A tyrosine on a helix of the Priestia replication termination protein, the target here, lies at the heart of the site, with histidines and basic residues nearby and strands to one side. The starting design is a helical minibinder of 93 residues. All structures and binding changes described here come from computational prediction, not from measurement.

Target sequence: MGEHQGRSFMIKQRAMLKACLITMIETENLYGLEFRDFIREQYRDVGYRPNHSEIYKSLHELMEEGIVQQHKMKNPGKKLQEVVYYKIIDKNKADLYQKQIRVELERCDRLVHKTLATIAK

Starting binder sequence: NEIDFDEDNFTDEQIEEIVDYGISTVQAAPPGISMDEVFDLADEVGEGMSENTADALFGAMVQYVQYKNFGLSDEEIYENLLFLLEKLFRKKQ

Predicted complex (target, then binder):
């Protein structure tokens, strides 16, 4: 997170996606292959359509940062089906990440709104 | 490439081909390949394919490695990958 502060005025898509994934892991019971369709549905109106590659790479970064861990479990109601899901293993790191991302998103929001005001004229 | 389907969704046979190709590709890689190297390999192999084919292949390759890391046998992994990809990419009647 600190490596992006002061180097980029706009937040990167990867950083935003990581924040979205943290929230989804905290609030939803999704396994790895379900995140894509869930995100695409939630962001349909703005046309954000990440692929599995973006999601798996983002989850991998969150695991390397010590925020998220994988767990294998049987798919409910299916005897032979194994699914890999994720959980937050360091709530303090997750909260710090979300706090920083909120600051960056609010800055980007102000930039976008100011810019739109100039163009709409 | 040998598996490139110009479609939004796949038949069961196409899904089997994607899973087979994904597993074979990872198995042919040097031992001790890291997940970052698997990401790079999947991106390379999927280059030039349709978006849906490349995405399904990427998912299959990464999921195979995750299952191997959890200790599943290749037979168990094959069955789980077929189920998951059919659920997500299969043509609907």
């Amino acid at each position: 997170m600190g490596e992006h502060q002061g180097r980029s005025f706009m937040i990167k898509q990867r950083a935003m996606l990581k924040a979205c994934l943290i929230t989804m892991i905290e609030t939803e019971n999704l396994y790895g292959l379900e995140f894509r369709d869930f995100i695409r549905e939630q962001y349909r109106d703005v046309g954000y359509r990440p692929n599995h590659s973006e999601i798996y790479k983002s989850l991998h970064e969150l695991m390397e940062e010590g925020i998220v861990q994988q767990h294998k479990m049987k798919n409910p109601g299916k005897k032979l089906q194994e699914v890999v899901y994720y959980k937050i293993i360091d709530k303090n790191k997750a909260d710090l990440y979300q706090k920083q991302i909120r600051v960056e998103l609010e800055r980007c929001d102000r930039l976008v709104h100011k810019t739109l005001a100039t163009i709409a004229k | 490439n040998e598996i490139d389907f110009d479609e939004d969704n796949f038949t069961d046979e196409q899904i089997e081909e994607i899973v087979d190709y994904g597993i074979s590709t990872v198995q042919a890689a040097p031992p001790g390949i890291s997940m970052d190297e698997v990401f790079d390999l999947a991106d390379e192999v999927g280059e030039g394919m349709s978006e849906n084919t490349a995405d399904a292949l990427f998912g299959a390759m990464v999921q195979y490695v995750q299952y191997k890391n959890f200790g599943l046998s290749d037979e168990e992994i094959y069955e789980n990958l077929l189920f998951l990809l059919e659920k997500l990419f299969r043509k609907k009647q």

## Mutant 1: E51D

The interaction between the target and the E51D mutant is predicted to be unaffected. In binder helix 3, Glu51 only grazes target Arg40 and Asn51, and the shorter aspartate keeps the charge but makes no lasting contact. The starting design is retained.

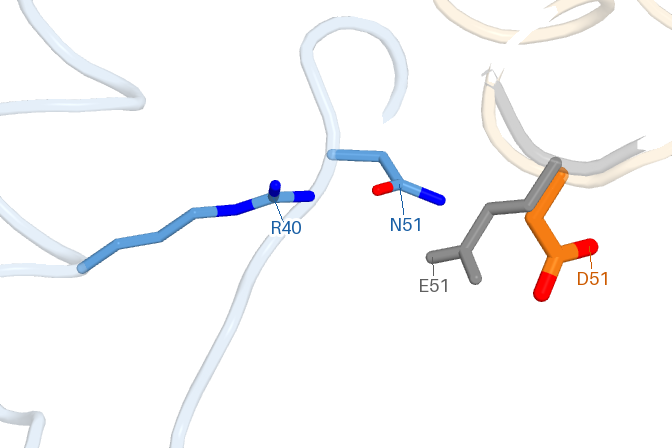
E51D near target Arg40 and Asn51, with the old side chain gray, the new one orange and target residues blue. Here and below, any dashes link polar atoms that lie close in one sampled model; only those that persist from model to model count as bonds in the text.

## Mutant 2: D55S

Computed binding strength for D55S seems level with the starting design, which stays in place. Asp55, in binder helix 3, forms a salt bridge with target Arg36 and contacts Asn51 and His52. Serine hydrogen-bonds to Arg36 and His52, which may offset the lost charge. Elsewhere, binder Asp40 replaces Asp43 as the partner of target Lys57.

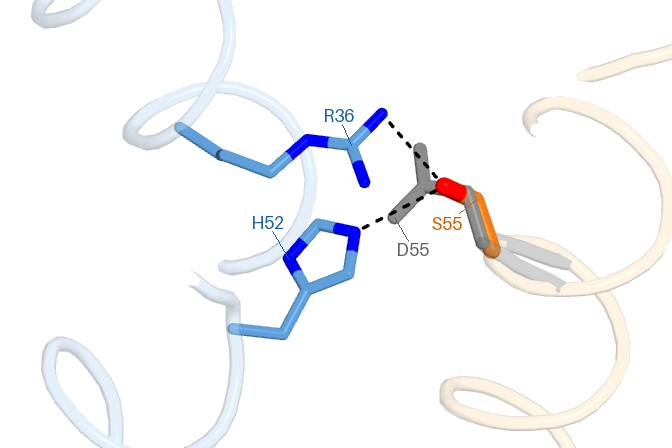
D55S with target Arg36 and His52, the old binder overlaid on the new pose.

## Mutant 3: G59K

G59K is expected to leave the binder far less able to bind the target, and is dropped. Gly59 of binder helix 3 lightly brushes target Leu33 and Tyr56. The mutant cannot be placed reliably, so its contacts are unknown, but a long, charged side chain probably has no room here.

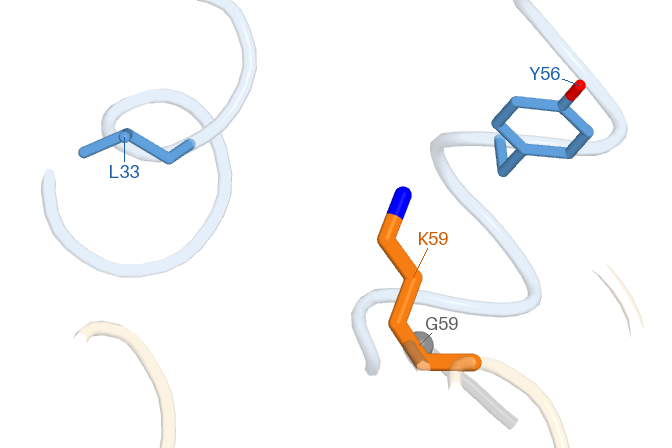
G59K beside target Leu33 and Tyr56.

## Mutant 4: L88F

Should L88F be made, recognition of the target is predicted to improve. Leu88, in binder helix 4, rests against target Leu33 alone, whereas phenylalanine also reaches Tyr31 and Glu34. The broader ring plausibly covers this patch more fully. Binder Gln63 also gains packing against target Tyr56, while binder Tyr67 leaves target Val84. This becomes the best design so far.

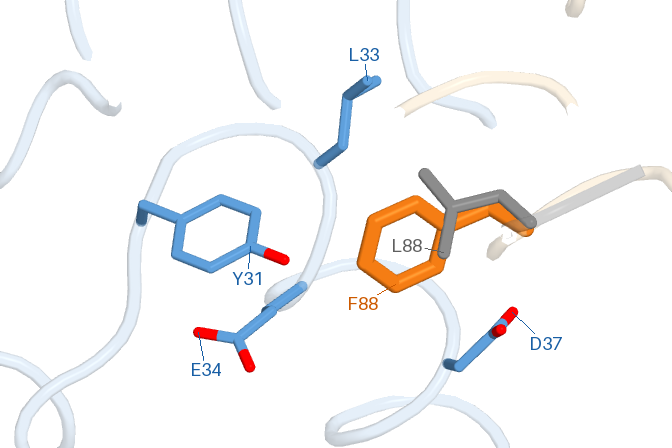
L88F with target Tyr31, Leu33, Glu34 and Asp37.

## Mutant 5: L84Q

With L84Q added, the modelled binder binds about as strongly as the best design so far. Leu84 of binder helix 4 touches target Tyr31 and Leu33; glutamine keeps only Tyr31. Binder Gln63 also loses its hold on target Tyr56, while binder Gln66 gains target Val84. A polar side chain thus appears tolerable, but is not adopted.

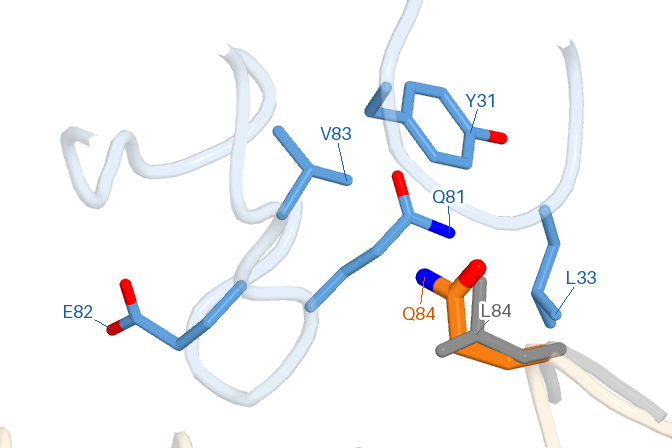
L84Q among target Tyr31, Leu33, Gln81, Glu82 and Val83.

## Mutant 6: F88I

The expected effect of F88I on affinity is detrimental. Isoleucine retains target Leu33 but gives up Tyr31 and Glu34, and neighbouring binder Lys87 loses its hydrogen bond to Tyr31. Since leucine also falls short here, the reach of the ring seems to matter beyond hydrophobicity alone. Phe88 stays.

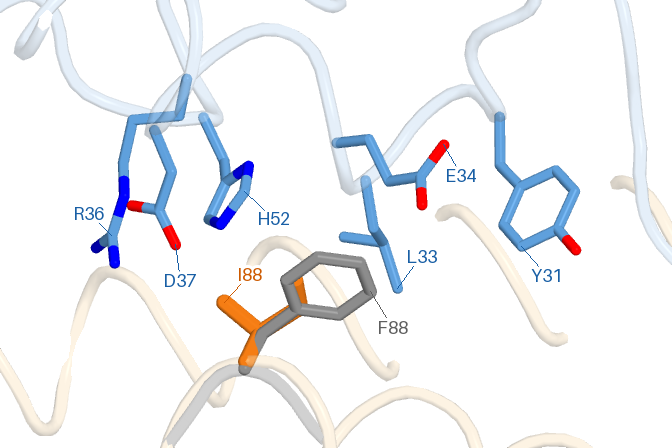
F88I with nearby target residues, including Tyr31, Leu33 and Glu34.

## Mutant 7: E47A

The computed interaction between the target and the E47A mutant is essentially unchanged. Neither glutamate nor alanine at this binder loop position engages the target steadily, which probably explains the indifference. The mutation is not kept.

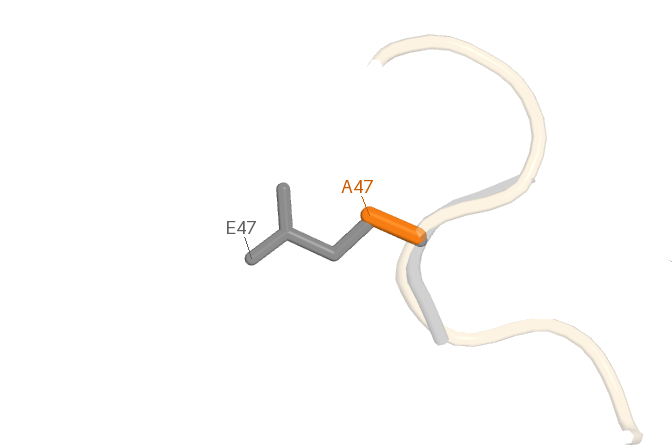
E47A, with no target residue close enough to draw.

## Mutant 8: S34T

Predicted binding strength for S34T seems on a par with the best design so far. Threonine adds a methyl group in a binder loop but, like serine, finds no stable partner on the target. Ser34 remains.

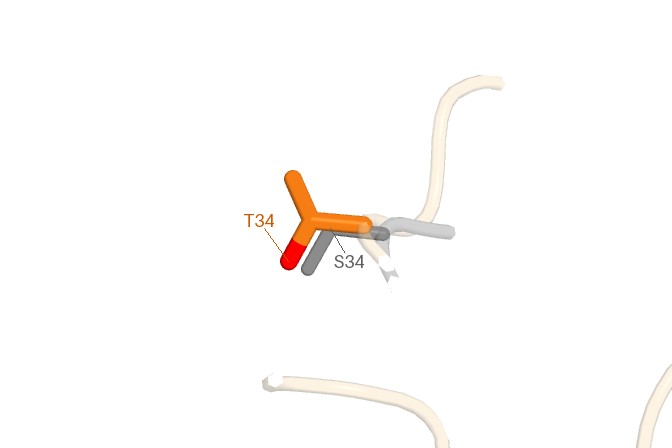
S34T, with no target residue within drawing range.

## Mutant 9: F39G

F39G is predicted to leave the binder much less able to bind the target. Phe39, in binder helix 2, lies against target Tyr56, Lys57 and His60, all of which glycine abandons. Binder Phe58 also loses target Lys57, and new contacts from binder Met35 and Asp43 do not compensate. Lost packing is the likely cause, perhaps compounded by glycine's tendency to loosen helices. Phe39 is retained.

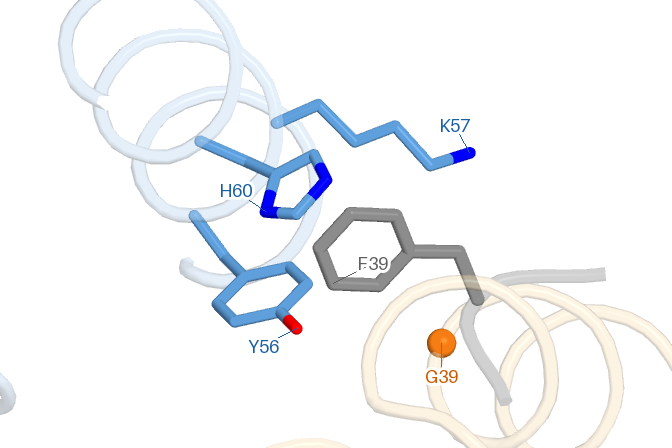
F39G opposite target Tyr56, Lys57 and His60.

## Mutant 10: F89V

Should F89V be made, recognition of the target is expected to deteriorate. The ring of Phe89, in binder helix 4, leans on target Arg36 and His52, whose flat groups suit an aromatic partner. Valine scarcely reaches either and is probably too short. The hydrogen bond from binder Lys87 to target Tyr31 also disappears. The mutation is discarded.

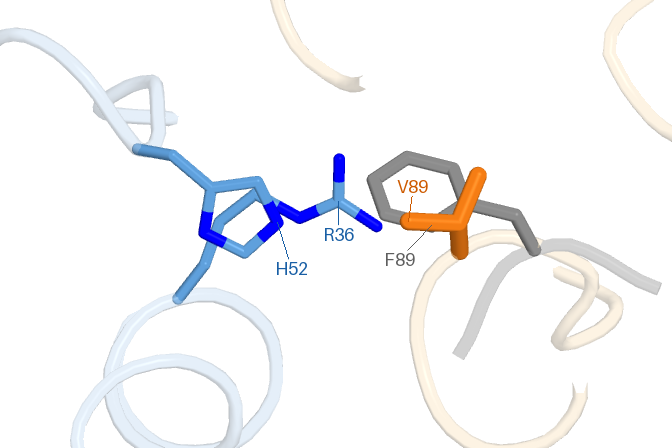
F89V beside target Arg36 and His52.

## Mutant 11: Q66I

With Q66I, the modelled binder binds more strongly than the best design so far. Gln66, in binder helix 3, hydrogen-bonds to target Tyr86; isoleucine instead nestles against target Tyr56 and Val84, a surface that seems to suit a nonpolar side chain. Elsewhere, binder Tyr67 regains Val84, binder Asp55 adds a salt bridge to target Arg40, and binder Phe88 forms a backbone hydrogen bond to target Arg36. Q66I is carried forward alongside L88F.

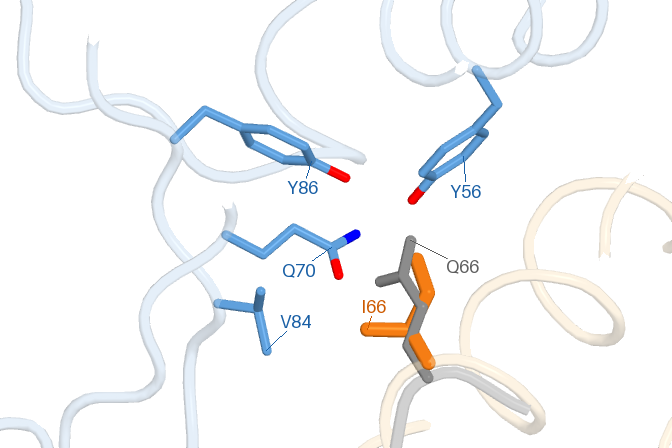
Q66I among target Tyr56, Gln70, Val84 and Tyr86.

## Mutant 12: F58L

The predicted effect of F58L on affinity is unfavorable. Phe58, in binder helix 3, spans target His52, Ser53, Tyr56 and Lys57, while leucine meets only Ser53. Binder Ile66 also loses Tyr56, and binder Asp55 its salt bridge to target Arg40. The smaller side chain apparently cannot cover this helix face, and Phe58 is kept.

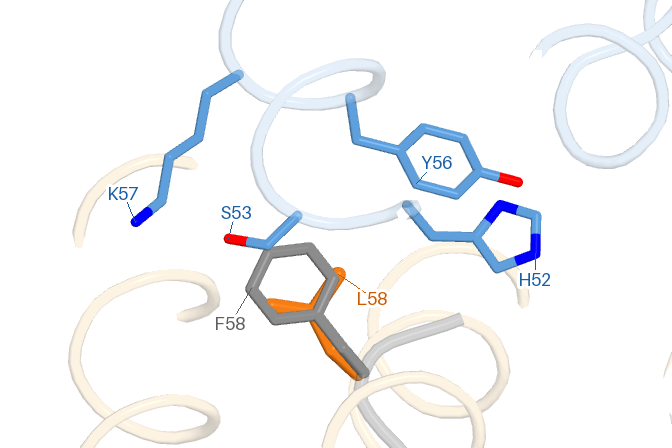
F58L against target His52, Ser53, Tyr56 and Lys57.

## Mutant 13: L72T

The interaction between the target and the L72T mutant is expected to be much the same. Leu72, in a binder loop, sits against target Lys72 and Glu82. Threonine trades this packing for a hydrogen bond to Glu82, while binder Glu76 comes near that same negative charge. The changes may roughly cancel, and Leu72 stays.

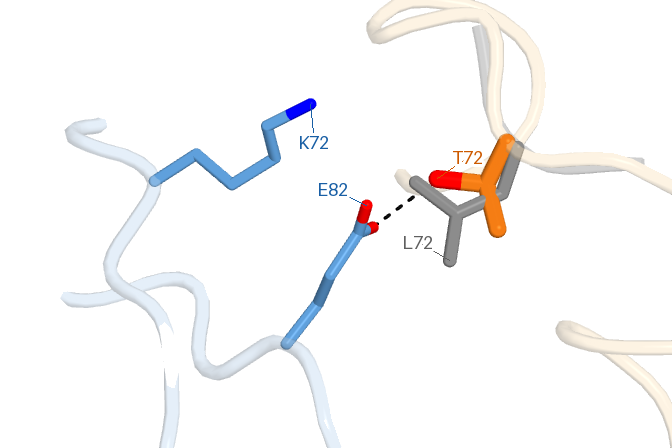
L72T near target Lys72 and Glu82.

## Mutant 14: D36E

Modelled binding strength for D36E seems level with the best design so far. Asp36, in binder helix 2, lies close to the likewise negative target Glu64. Glutamate adds packing and a hydrogen bond with target His60 but remains near Glu64, so repulsion may limit any benefit. It is not adopted.

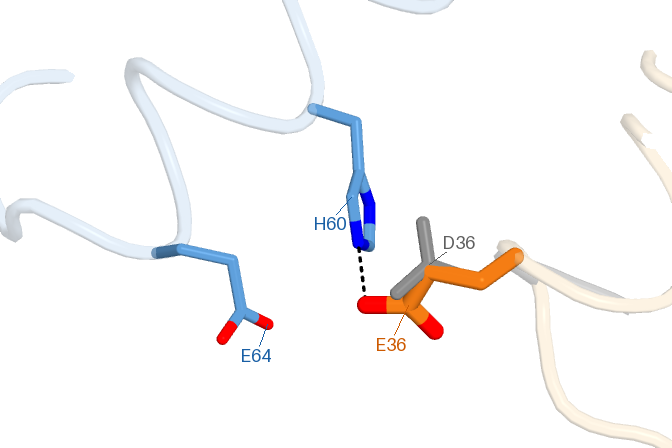
D36E with target His60 and Glu64.

## Mutant 15: E51L

E51L is predicted to leave the binder far less able to bind the target, and is set aside. In the best design so far, binder Glu51 hydrogen-bonds to target Asn51; with leucine, no dependable arrangement of the complex emerges. That bond alone hardly explains the drop, since aspartate is tolerated in the starting design without steady contact. The position may instead need negative charge or polarity.

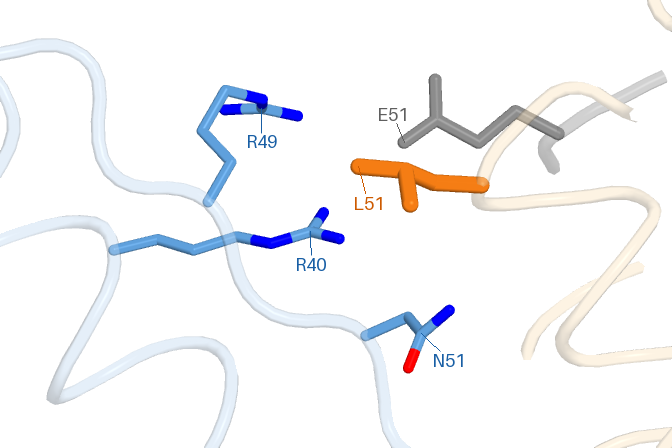
E51L near target Arg40, Arg49 and Asn51.

## Mutant 16: F89Y

Should F89Y be made, recognition of the target is predicted to continue largely unaltered. Binder Phe89 lies against target Arg36 and His52; tyrosine keeps the Arg36 packing and hydrogen-bonds to both. Binder Asp55 loses its salt bridge to target Arg40 and binder Phe88 its backbone bond to Arg36, perhaps offsetting these gains. Either ring seems adequate, unlike valine, and Phe89 remains.

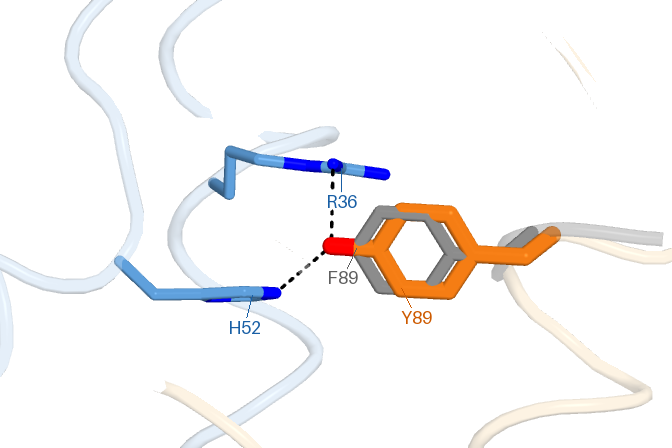
F89Y beside target Arg36 and His52.

## The resulting design

The best design overall combines L88F and Q66I. Its predicted binding is far better than that of the start, and its interface is modelled with confidence.

Final binder sequence: NEIDFDEDNFTDEQIEEIVDYGISTVQAAPPGISMDEVFDLADEVGEGMSENTADALFGAMVQYVIYKNFGLSDEEIYENLLFLLEKFFRKKQ

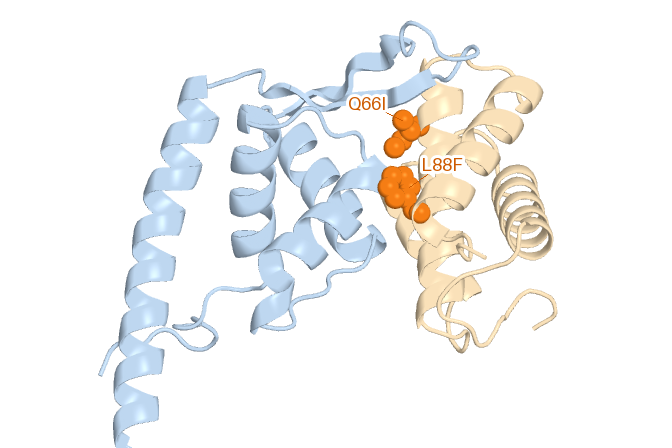
The final complex, with the target pale blue, the binder pale orange and side chains that differ from the start as orange spheres.

Against this target, the predictions favor broad aromatic side chains: binder Phe39 and Phe58 along the target helix bearing Tyr56, binder Phe88 over target Tyr31, Leu33 and Glu34, and phenylalanine or tyrosine at binder position 89 beside target Arg36 and His52. At binder position 66 they prefer nonpolar isoleucine, resting on target Tyr56 and Val84, to hydrogen-bonding glutamine.

Binder positions 55, 72 and 84 accept the polar replacements tried, and added hydrogen bonds at 36 and 89 bring no clear computed gain. The predictions argue against shrinking these aromatic residues, replacing binder Gly59 with a bulky charged side chain, or exchanging the acid at binder position 51 for a hydrophobic residue such as leucine.